# Shaping a minibinder against aspartate racemase

A tyrosine on a β-strand, set beside valine, leucine and proline side chains, marks a largely hydrophobic site on the aspartate racemase of *Liquorilactobacillus vini*. A 66-residue minibinder with two helices is placed against it.

Target sequence, possibly a single domain: MKKLGLIGGMGPVSTIDYYQKLVVGFQQDHPQSCPPIVIDSLDVFELLKLEEQNDQAKLFRQLETSIENLTAAGAEYAALTANTPHMIFEELQAASPIPLVSILDPVGEAIKDHQQKKWHF

Starting binder: HLSEEEKEELIEELKENFEEKILALILQYGEALEDDDEDADEILEEINEWREEKIEEYAELIEELQ

All structures and binding changes here are computational predictions, not observations. Each step alters the best design so far, called the parent. Substitutions are always in the binder, and its partners are identified as the target's.

## Step 1

Changing F to W at position 18, in the first helix, leaves predicted affinity about the same. F18 rests on target P106. The indole keeps that contact, reaches target L104 and hydrogen-bonds to its backbone, without evident benefit. The parent is kept.

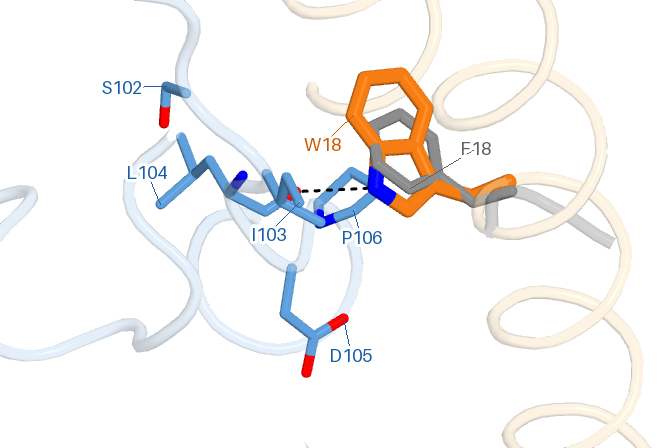
F to W at position 18 near target L104 and P106, with the old side chain gray, the new one orange and target residues blue. Throughout, dashed lines are the polar contacts of just the one model drawn; a bond that most other predictions lack is treated as absent in the text.

## Step 2

Together, L to Y at position 14, L to F at 44 and I to L at 47 have little effect on predicted affinity. Y14 loses a marginal contact with target V107. In the second helix, F44 lies more fully against target L100 and V101, while L47 still meets V101. None is retained.

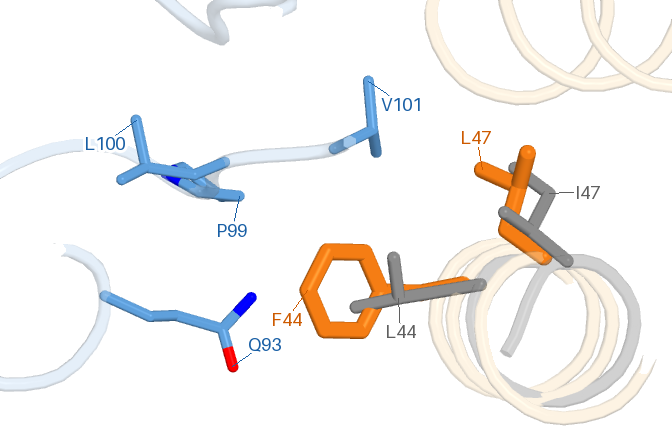
L to F at position 44 and I to L at 47, near target L100 and V101.

## Step 3

The combination of G to Y at position 30, R to Y at 51 and E to A at 63 is strongly disfavored by the calculation and dropped. In the parent, G30 forms a backbone hydrogen bond with target K2, R51 lies on target L104, and E63 touches target H114. The variant has no reliably modelled placement, so its contacts cannot be read. Crowding at the glycine site is one possible cause.

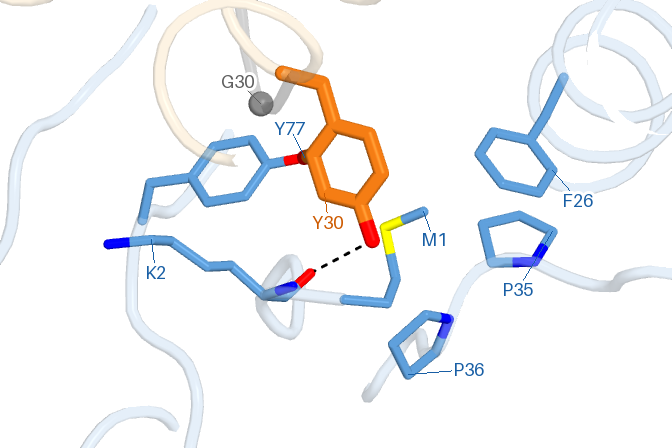
G to Y at position 30 near target M1, K2 and Y77.

## Step 4

With R to Q at position 51, predicted affinity increases. Both residues lie against target L104, but the shorter glutamine also hydrogen-bonds to the backbone of target S102 and L104. A compact, neutral amide probably suits this strand edge better than a long cation. Elsewhere, binder E16 gains a salt bridge to target K21. This design becomes the parent.

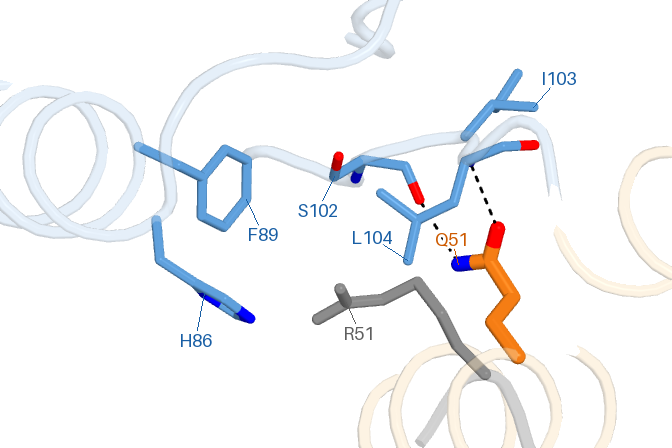
R to Q at position 51 beside target S102, I103 and L104.

## Step 5

Changing I to Y at position 11, Q to K at 28 and Y to W at 29 is expected to enhance affinity. Y11 extends its contact from target V107 to I111. W29 keeps target Y77, P99 and V101 and adds L100. Position 28 makes no lasting contact either way, and binder I26 loses its hold on target Y77. The larger aromatics plausibly cover more nonpolar surface, though neither is tested alone. All three substitutions are carried forward.

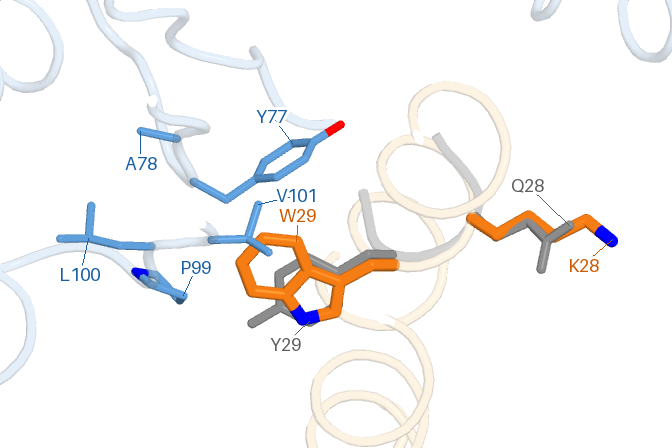
Y to W at position 29 and Q to K at 28, near target Y77, P99, L100 and V101.

## Step 6

The substitution of L to I at position 27 is predicted to destabilize the complex. Isoleucine keeps target L22 and F26 and adds M1 and G25, so the contacts do not explain the loss. Its β-branch may fit the helix less well. Leucine stays.

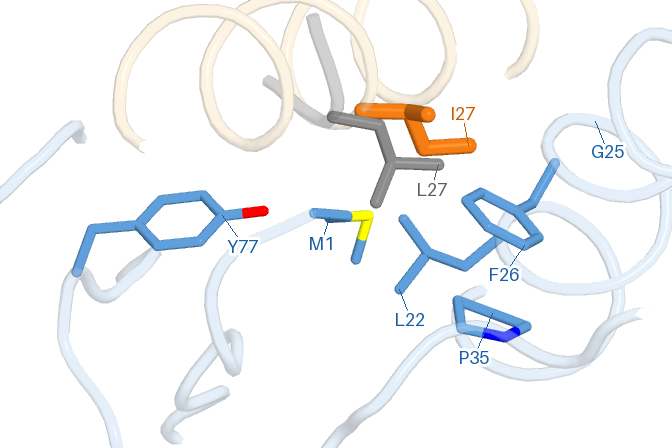
L to I at position 27 among target M1, L22, G25 and F26.

## Step 7

Predicted affinity hardly moves with E to D at position 63. The shorter acid trades a salt bridge to target K117 for a hydrogen bond and contact with target H114, apparently an even exchange. The parent stands.

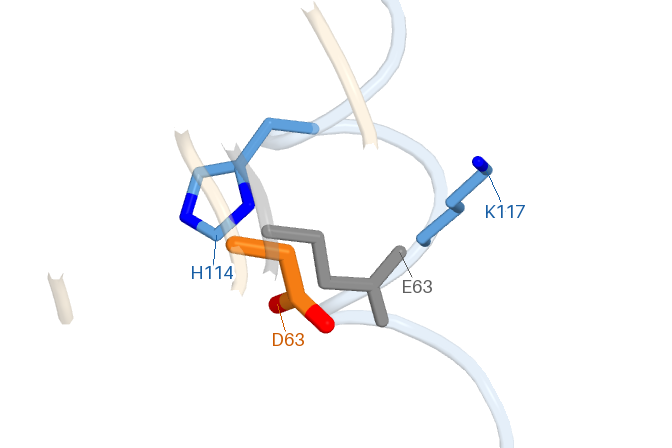
E to D at position 63 near target H114 and K117.

## Step 8

The calculation is indifferent to N to E at position 48. Asparagine only grazes target V101, and glutamate finds no stable partner, so this position seems peripheral. Asparagine remains.

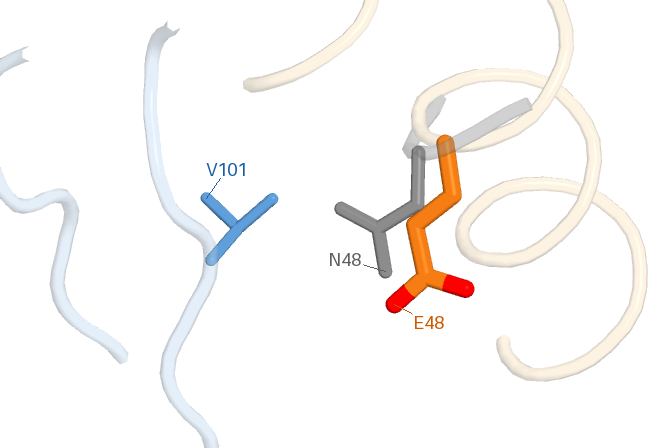
N to E at position 48 near target V101.

## Step 9

Predicted affinity decreases sharply with F to Y at position 18, G to D at 30 and Q to T at 66. Binder Y18 adds contact with target L104, and T66 hydrogen-bonds to target H114, which glutamine simply touched. D30 presses against target M1 and Y77, with hydrogen bonds to Y77 and the K2 backbone. Binder Y11 and I26 lose target V107 and L4, respectively. Burying a carboxylate where glycine sat may cost more than its bonds repay. The set is discarded.

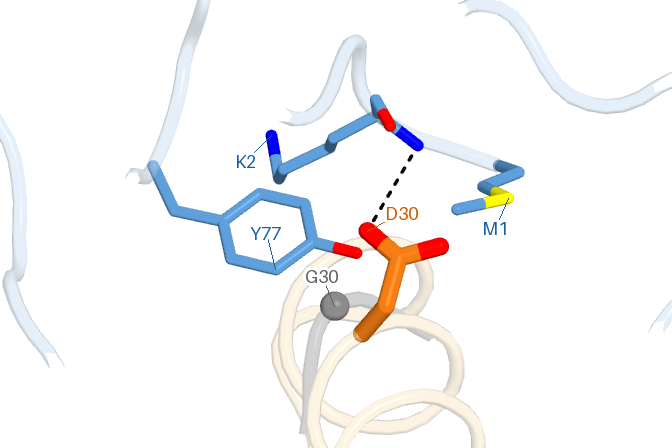
G to D at position 30 beside target M1, K2 and Y77.

## Step 10

Replacing A with S at position 59 is neutral in the calculation. Either small side chain sits on target A110, and the hydroxyl gains no hydrogen bond to the target. Alanine is kept.

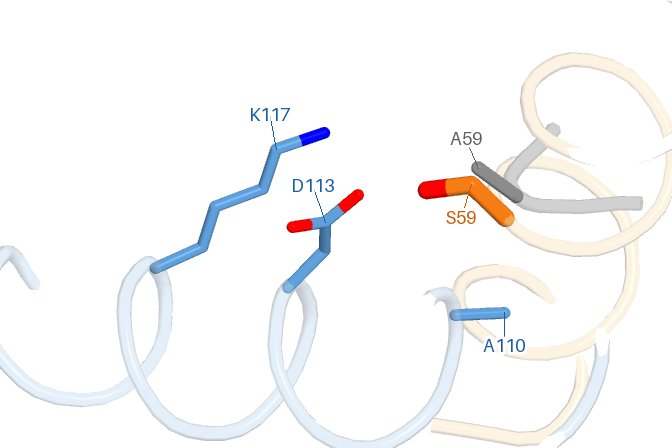
A to S at position 59 near target A110, D113 and K117.

## Step 11

With I to V at position 62, predicted affinity is essentially unchanged. Valine still meets target A110 and also touches H114, suggesting some latitude in size here. The parent continues.

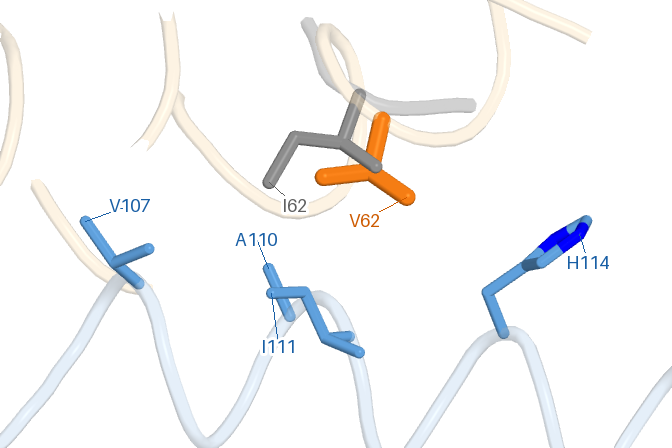
I to V at position 62 near target A110 and H114.

## Step 12

Combining E to I at position 16, L to D at 23 and L to Y at 27 is expected to reduce affinity greatly. I16 cannot form the salt bridge to target K21. D23 hydrogen-bonds to target Y18 but puts a charge where leucine nestled against target Y18, K21 and L22. Y27 keeps target F26, reaches M1 and P35, and trades packing on L22 for a hydrogen bond to its backbone. Polarity in this hydrophobic patch is a likely cost. None is adopted.

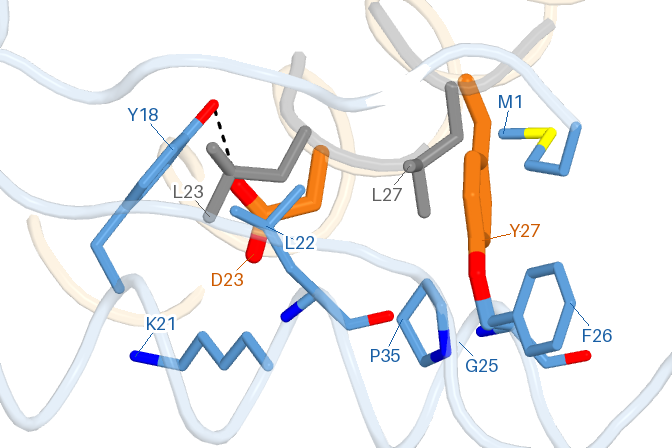
L to Y at position 27 and L to D at 23, near target Y18, K21, L22 and F26.

## Step 13

Changing Y to F at position 11, F to L at 18 and E to R at 31 is predicted to destabilize the complex severely. F11 keeps target V107 but loses I111, while L18 stays on target P106. R31 gives up target M1 and a hydrogen bond to H30 for a salt bridge with target D29. Binder E16, E19 and E20 also lose contacts with target K21. The damage cannot be assigned to one substitution, and the parent is retained.

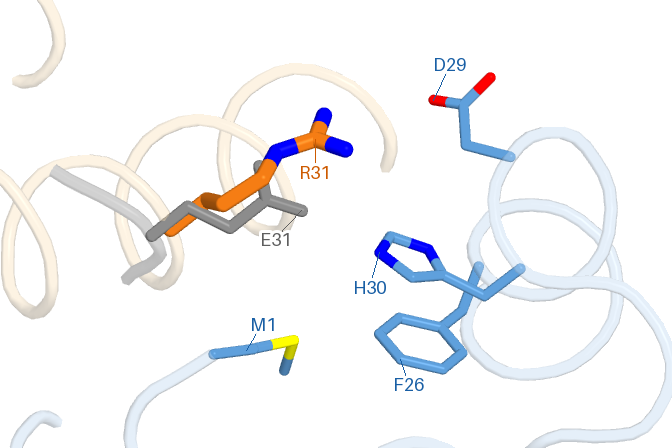
E to R at position 31 near target M1, D29 and H30.

## Step 14

The calculation disfavors the combination of L to F at position 14, K to Q at 15 and E to D at 34. F14 loses its faint contact with target V107, while Q15 settles against that valine. D34 touches only target K2, whereas glutamate lay along M1 and K2 and hydrogen-bonded to the backbone of both. The shorter reach may explain the loss. The parent stays.

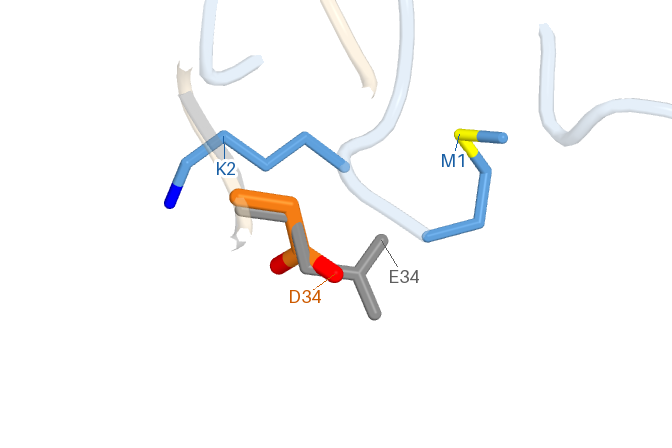
E to D at position 34 beside target M1 and K2.

## Step 15

A large decrease in predicted affinity follows F to R at position 18, E to Q at 20 and E to Q at 34. R18 remains on target P106 and hydrogen-bonds to the L104 backbone. Q20 still touches target K21, and Q34 preserves the bonds to target M1 and K2. Contacts alone do not account for the result, but removing acids beside these lysines and adding a cation may be unfavorable. The set is dropped.

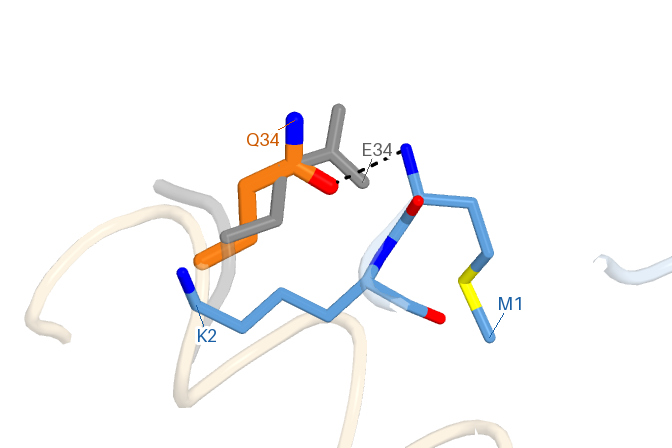
E to Q at position 34 beside target M1 and K2.

## Step 16

The substitution of Q to Y at position 51 is expected to reduce affinity substantially. Tyrosine also hydrogen-bonds to the backbone of target S102 and L104, and adds contact with I103, so those bonds alone cannot explain glutamine's advantage. Binder I26 loses target L4 and binder L44 loses target V101, suggesting that the ring displaces the helices. Glutamine is kept.

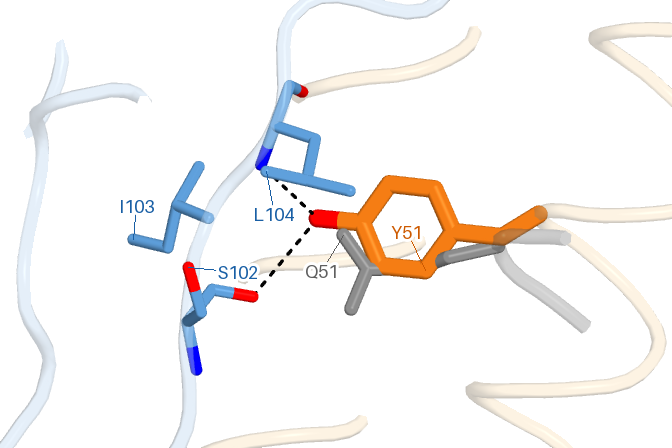
Q to Y at position 51 beside target S102, I103 and L104.

## What the target wants from a binder

The best design comes from step 5 and carries Y11, K28, W29 and Q51. The calculation favors it strongly over the start and models its interface with confidence.

Final binder: HLSEEEKEELYEELKENFEEKILALILKWGEALEDDDEDADEILEEINEWQEEKIEEYAELIEELQ

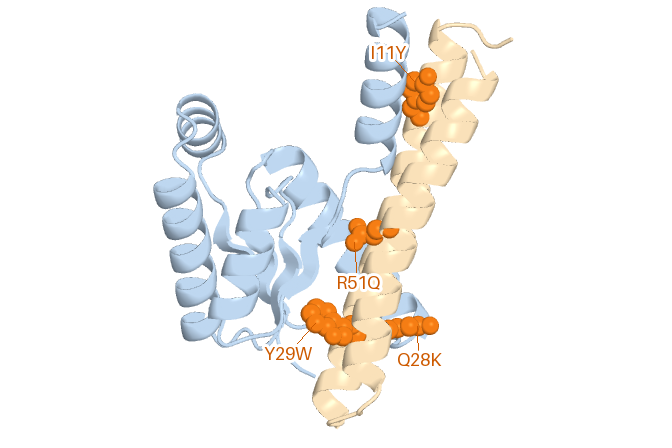
The final complex, with the target pale blue, the binder pale orange and side chains that differ from the start as orange spheres.

The predictions favor a hydrophobic face on the binder's first helix: L23 and L27 around target L22, and I26 on target L4, V101 and I103. Large aromatics at 11 and 29, favored as part of one set, cover target V107 and I111 and the patch from Y77 to V101. Binder F18, I55 and Y58 surround target P106, and tryptophan is tolerated at 18.

Among polar residues, the clearest predicted preference is glutamine at 51, against the backbone of target S102 and L104. The best design also keeps binder E16 and E19 paired with target K21, E31 at target H30, and E34 at target M1 and K2. Positions 48, 59, 62 and 63 accept the modest changes tried.

The calculation argues directly against isoleucine at 27 and tyrosine at 51. Combined substitutions suggest, less firmly, that one should avoid replacing G30, putting charge at 18 or 23, or stripping the acids around the hydrophobic face. Additional contacts alone do not reliably raise predicted affinity.